Interviewer: The target is a GLPGLI family protein from Bacteroidales.

Target sequence: MKHFWYLICIIFPLHGAAQINIRIDYDNTSKEITLFLKNETNRVFKFIPIEGTVYEYVSSISFLYKDKHDNILCSRERLIYDDQYHQLIRKGQFLAPYEENIYVHKLTRWCQNDNIHVVDISVKIDARIIAKKENGKIVKDEEKEYKTEFKKSILWE

Starting minibinder: SRRETVEEMVEDYAAYLKFEDEELKKKVNAAIKKAFDESPIKESKAQEAFDKVIDAAKPEIKKLIAEHEAQ

Predicted complex (target, then binder):
Amino acid sequence: MKHFWYLICIIFPLHGAAQINIRIDYDNTSKEITLFLKNETNRVFKFIPIEGTVYEYVSSISFLYKDKHDNILCSRERLIYDDQYHQLIRKGQFLAPYEENIYVHKLTRWCQNDNIHVVDISVKIDARIIAKKENGKIVKDEEKEYKTEFKKSILWE
Amino acid sequence: SRRETVEEMVEDYAAYLKFEDEELKKKVNAAIKKAFDESPIKESKAQEAFDKVIDAAKPEIKKLIAEHEAQ
């Protein structure tokens, strides 16, 4: 006797569903994390303003280094990407439809302490949607804000 | 297409560059456009292609800024 599961996929659009998927891999040997940002949409995202000395929408990654007793040893917040704002001509940071950006952060750069046990990592995306792909073409759109967060803890062994 | 996506990124980038002098801005935008037009856009990721276009334009942009400041 054959049991048929008719999978009726009622796809409900989820308000606040992530358009950028965030993943972190940790390599305990190198003490490096790899941040992956995957664009799951037909939209073009912009991460930093390419002008001025003030960043109003900044995508960041923060590291909170803690010992075995949950005492804070170090705390550091950084941009998720290589920022060249000290240069005369800055690069833009974008994420194209269905593409993935990869950023590497070495955790030993911002904390030197023998008692590190855990690092709490927080990623905050504050980006702008500037275009979308419609009918196979890139169509400029009114800029829209996109914000999302991701948190992960890693064991410092 | 990836070329069309990179073109949008380049246009957005150029539109937001700030220069007080409008003639300098026009020359800088022209240098960026030239670098885009000459780029084959071979990179598998749009951001890499965009970076290559801007890096190719940088020497001329720096020259234009230096010439403007000397006036």

All structures and binding outcomes here are a computer model's predictions about the interface, not measurements.

What happens with leucine in place of the binder's Gln47?

Designer: The calculation strongly disfavors it. Gln47, on helix 3, hydrogen-bonds to the backbone of target Gly92 and Phe94. Leucine's side chain cannot do that, a likely cause, though the mutant has no reliable pose to inspect.

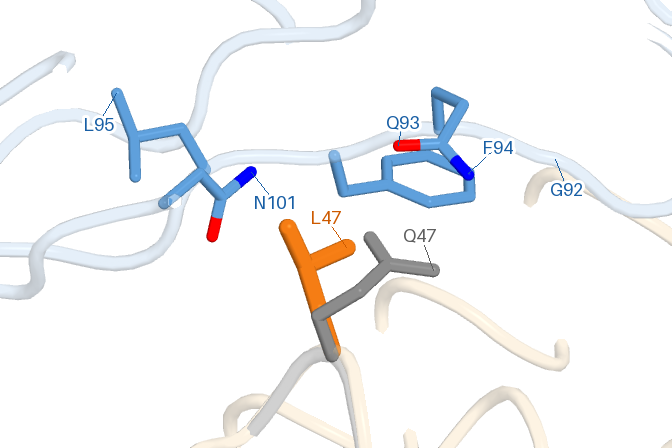
Leucine (orange) in place of Gln47 (gray), overlaid on the earlier pose, with target Gly92, Gln93 and Phe94 in blue. Dashes in these pictures mark polar contacts in a single prediction; a bond that most other predictions lack is treated as absent in the text.

Interviewer: And phenylalanine in place of Tyr16?

Designer: The modelled interface deteriorates. This helix 1 ring still lies against target Ile50 and adds Pro49, but its hydrogen bond to target Glu143 disappears, as does some packing elsewhere. The missing hydroxyl may be responsible.

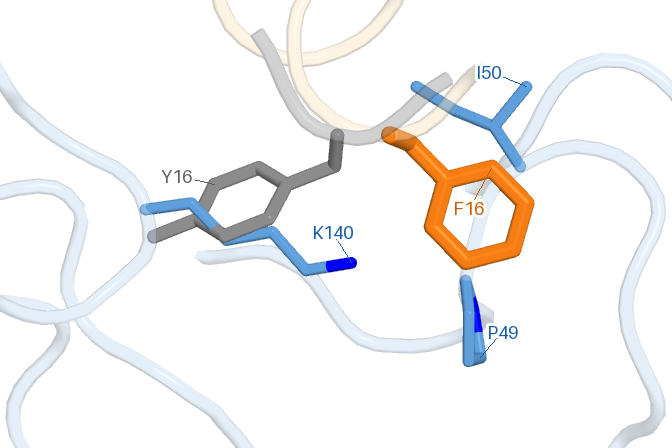
Phenylalanine in place of Tyr16 near target Pro49 and Ile50, with the old binder overlaid on the new pose.

Interviewer: Alanine in place of Leu17?

Designer: It is predicted to be harmless, but is not kept. This loop leucine only grazes target Ile50, and alanine makes no lasting contact. Gains and losses elsewhere may cancel out.

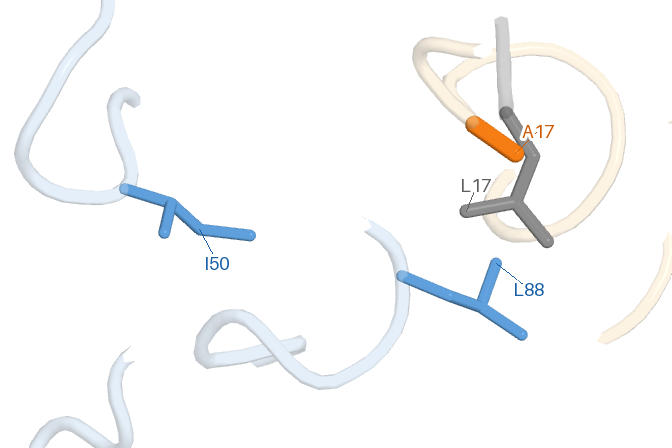
Alanine in place of Leu17, with target Ile50 and Leu88.

Interviewer: What about arginine in place of Met9?

Designer: That is predicted to be very harmful. Met9, on helix 1, rests against target Phe94, and with arginine the binder cannot be placed with confidence. A charged group probably suits this nonpolar contact poorly.

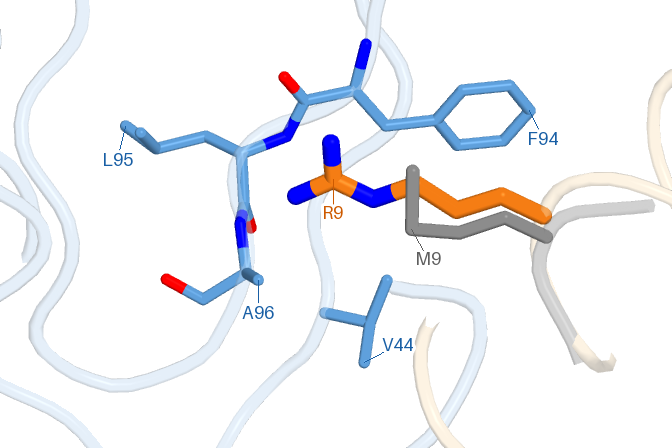
Arginine in place of Met9, overlaid on the earlier pose, with target Val44 and Phe94.

Interviewer: Asparagine in place of Lys45?

Designer: The modelled interface improves, and this design becomes the current lead. The loop residue keeps its hydrogen bond to the backbone of target Glu100 and adds bonds to target Glu99 and Asn101. A short amide, both donor and acceptor, seems to fit this strand, even though binder Tyr13 and Asp55 lose contact with target Lys91.

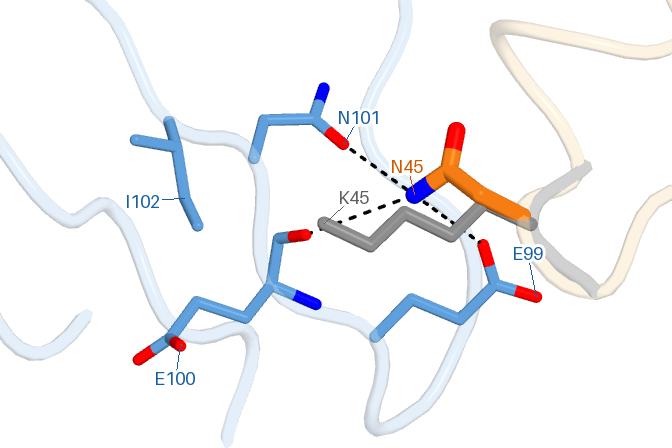
Asparagine in place of Lys45, with target Glu99, Glu100 and Asn101.

Interviewer: How does asparagine in place of Ser1 fare?

Designer: The calculation is indifferent, so serine stays. The binder's first residue goes from brushing target Lys133 and Gly136 to a hydrogen bond with Lys133 through its own backbone, perhaps worth little at a chain end.

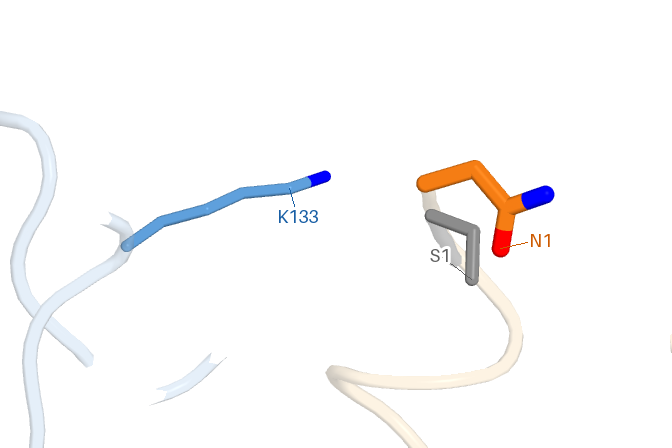
Asparagine in place of Ser1, with target Lys133.

Interviewer: Phenylalanine in place of Tyr13?

Designer: This design is heavily disfavored. Tyr13, on helix 1, sits against target Gly92 and hydrogen-bonds to the backbone of target Arg90. Losing the hydroxyl may matter in this sequence, but without a trustworthy pose for the mutant the cause is uncertain.

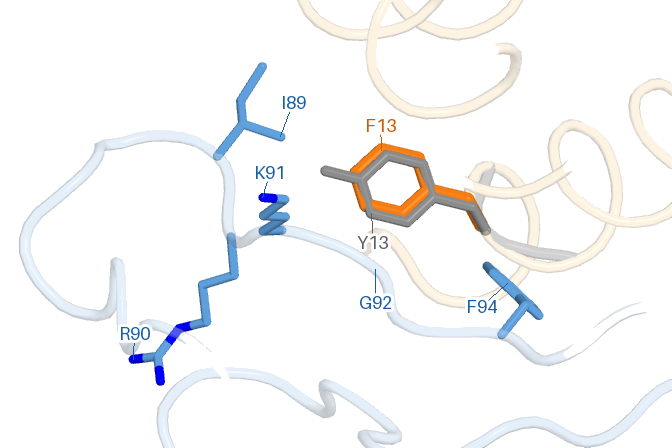
Phenylalanine in place of Tyr13, overlaid on the earlier pose, with target Arg90 and Gly92.

Interviewer: And threonine in place of Asn45?

Designer: It is predicted to be harmful. Threonine only skims target Glu99 and Glu100, apparently unable to reproduce the amide's hydrogen bonds. A salt bridge between binder Glu11 and target Lys140 also goes.

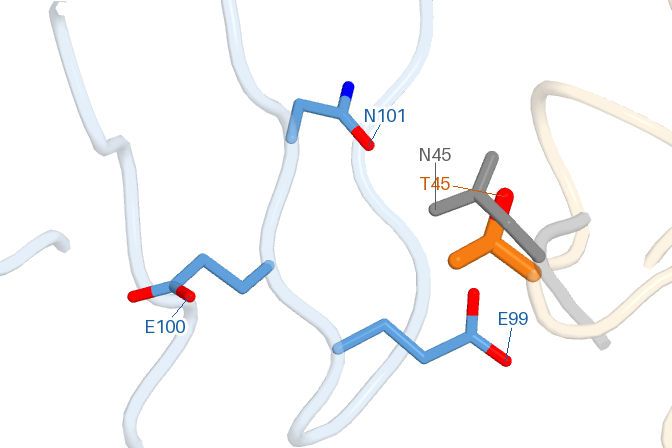
Threonine in place of Asn45, with target Glu99, Glu100 and Asn101.

Interviewer: Methionine in place of Tyr13?

Designer: The modelled interface deteriorates sharply. Methionine lies against target Ile89 and Lys91, giving up the contacts with target Arg90 and Gly92. Binder Phe50 and Ile54 also reach target Lys91, yet a flexible chain seems a poor substitute for the ring.

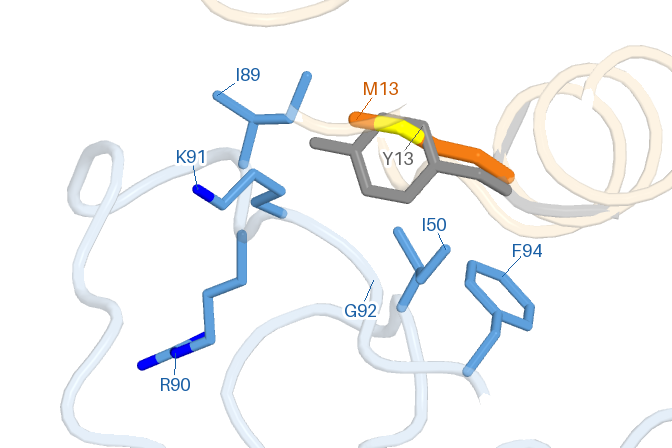
Methionine in place of Tyr13, with target Ile89, Arg90, Lys91 and Gly92.

Interviewer: What does threonine in place of Lys18 do?

Designer: The prediction hardly moves, and lysine stays. Its packing against target Glu51 gives way to glancing contact with Glu51 and Gly52, suggesting this loop position contributes little.

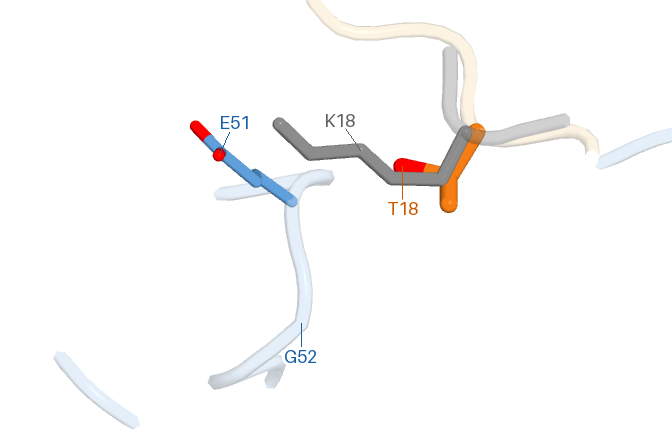
Threonine in place of Lys18, with target Glu51 and Gly52.

Interviewer: Glutamine in place of Glu11?

Designer: That mutation is predicted to be harmless, and the current lead stands. The salt bridge to target Lys140 is lost, but binder Glu8, a helical turn away, takes it over, which may compensate.

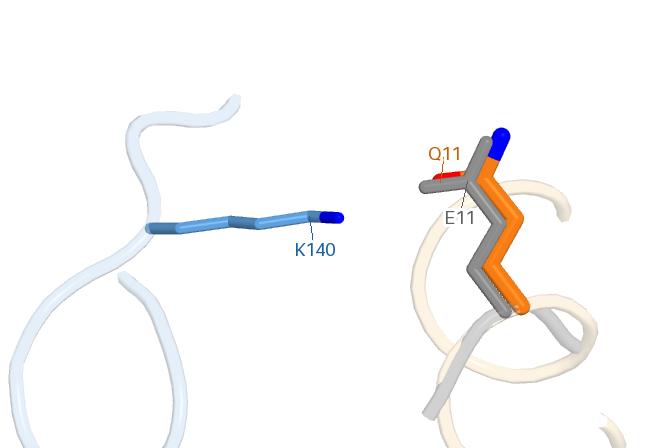
Glutamine in place of Glu11, with target Lys140.

Interviewer: Arginine in place of Lys58?

Designer: The modelled interface is about as good, so arginine is not adopted. On helix 3, lysine just brushes target Gln84 and Ile89, and arginine is equally tentative with target Gln87, Ile89 and Lys91.

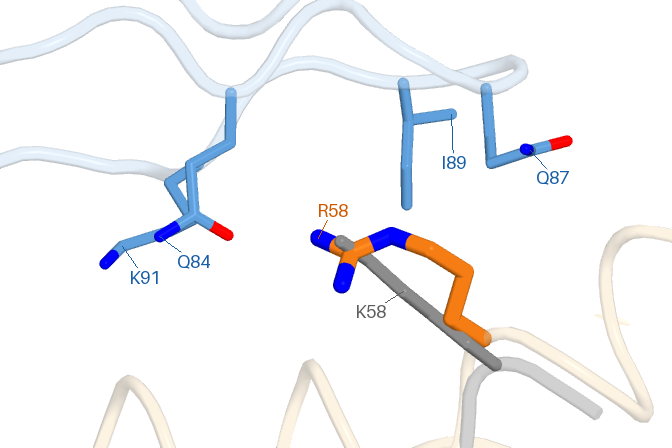
Arginine in place of Lys58, with target Gln84, Gln87, Ile89 and Lys91.

Interviewer: How about glutamine in place of Asp12?

Designer: The calculation disfavors it. This helix 1 residue still meets target Phe94 and Ile130, but its salt bridge with target Lys46 becomes a hydrogen bond, and binder Glu8 leaves target Ala131. The charge pair seems to outweigh any repulsion from nearby target Glu143.

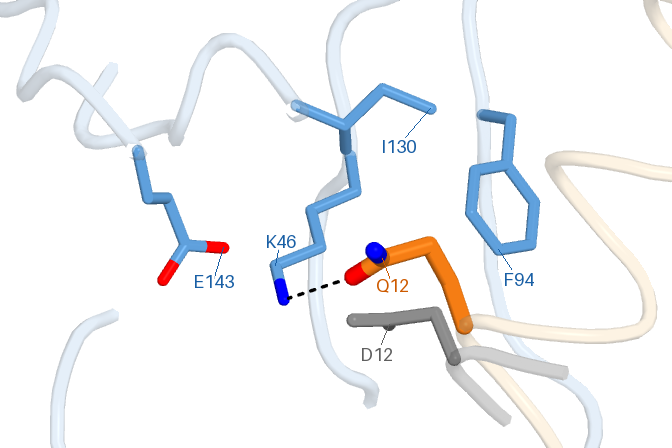
Glutamine in place of Asp12, with target Lys46, Phe94, Ile130 and Glu143.

Interviewer: Leucine in place of Glu8?

Designer: This is predicted to be helpful, and it joins Asn45 in the current lead. Leucine retains the contacts with target Ala131, Ile138 and Lys140 and adds Val44 and Ile130. That patch of strands is largely hydrophobic, so it plausibly prefers leucine to a carboxylate.

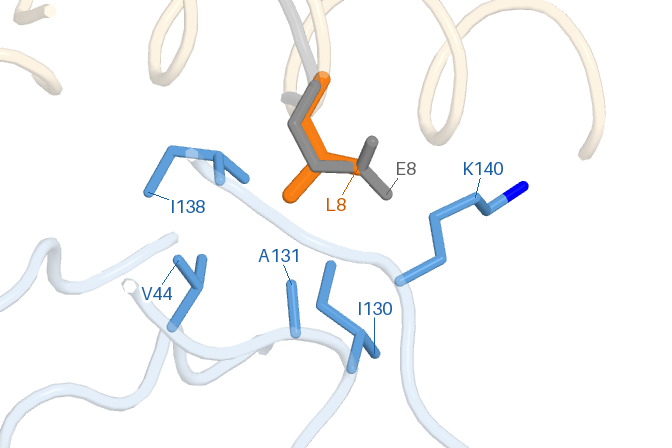
Leucine in place of Glu8, with target Val44, Ile130, Ala131, Ile138 and Lys140.

Interviewer: On that background, what about phenylalanine in place of Tyr13?

Designer: Now it is predicted to be harmless, although tyrosine stays. The ring lies against target Arg90, Lys91 and Gly92 without the hydrogen bond, and some packing elsewhere is lost. Only Leu8 separates this design from the earlier phenylalanine one, so its anchoring may make the hydroxyl dispensable.

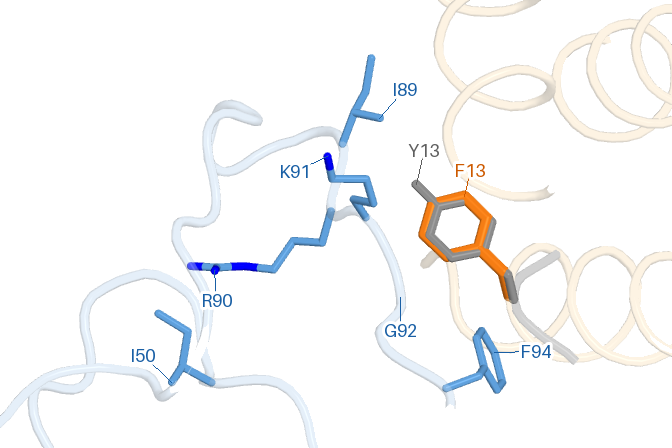
Phenylalanine in place of Tyr13, with target Arg90, Lys91 and Gly92.

Interviewer: And leucine in place of Lys58?

Designer: The calculation favors it, making this the current lead. Leucine keeps the contact with target Ile89 and adds target Tyr85, which also gains a hydrogen bond from binder Asp51 and packing from binder Ile54. A compact nonpolar side chain may seat this target loop better than lysine or arginine.

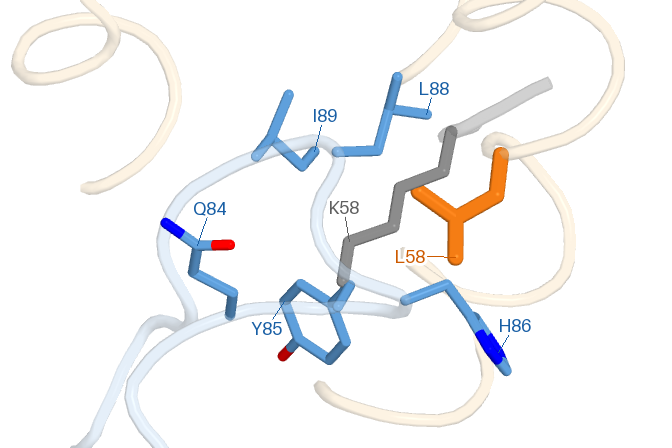
Leucine in place of Lys58, with target Tyr85 and Ile89.

Interviewer: Tyrosine in place of Asn45?

Designer: It is predicted to be very harmful. The ring leans on target Glu99 and Glu100, but the hydrogen bonds vanish, along with binder Glu11's salt bridge to target Lys140. As with threonine, losing the amide's bonds is the likely cost.

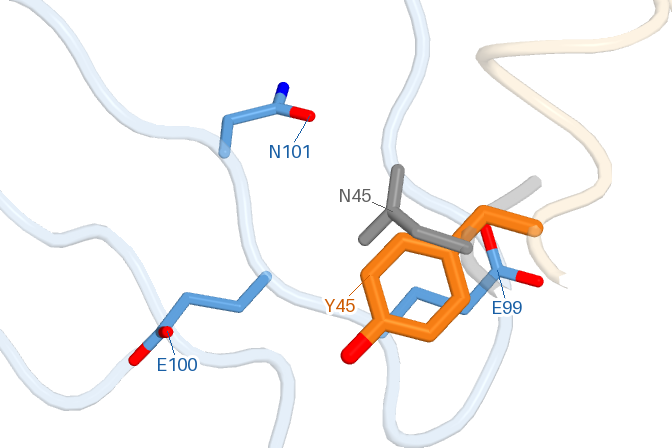
Tyrosine in place of Asn45, with target Glu99, Glu100 and Asn101.

Interviewer: Which design comes out best?

Designer: The one carrying Leu8, Asn45 and Leu58. It is strongly favored over the start, and its interface is confidently predicted.

Final sequence: SRRETVELMVEDYAAYLKFEDEELKKKVNAAIKKAFDESPIKESNAQEAFDKVIDAALPEIKKLIAEHEAQ

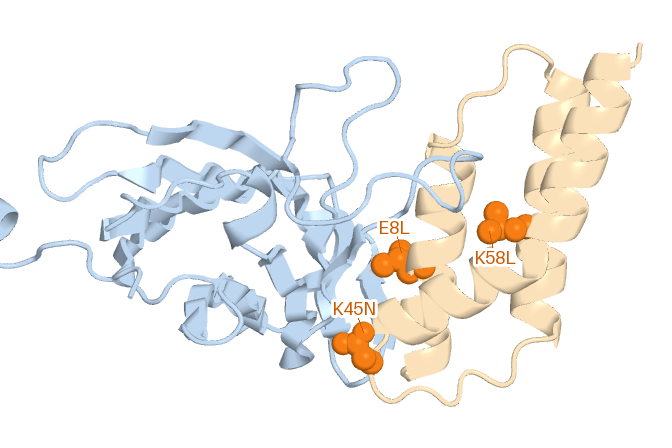
The final complex, with the target pale blue, the binder pale orange, and binder Leu8, Asn45 and Leu58 as orange spheres.

Interviewer: So what does this target want from a binder?

Designer: The predictions favor nonpolar side chains on its hydrophobic patches: binder Leu8 against target Val44, Ile130 and Ile138, Met9 against target Phe94, and Leu58 against target Tyr85 and Ile89. They also favor well-matched polar partners: Asp12 for target Lys46, Asn45 for the target strand from Glu99 to Asn101, and Gln47 for the target backbone at Gly92 and Phe94. Tyrosine is the safest choice at binder positions 13 and 16, though phenylalanine is tolerated at 13 alongside Leu8.

They argue against arginine at binder position 9, methionine at 13, a neutral glutamine at 12, and giving up the amides at 45 and 47. The mutations at 1, 11, 17 and 18 make little predicted difference.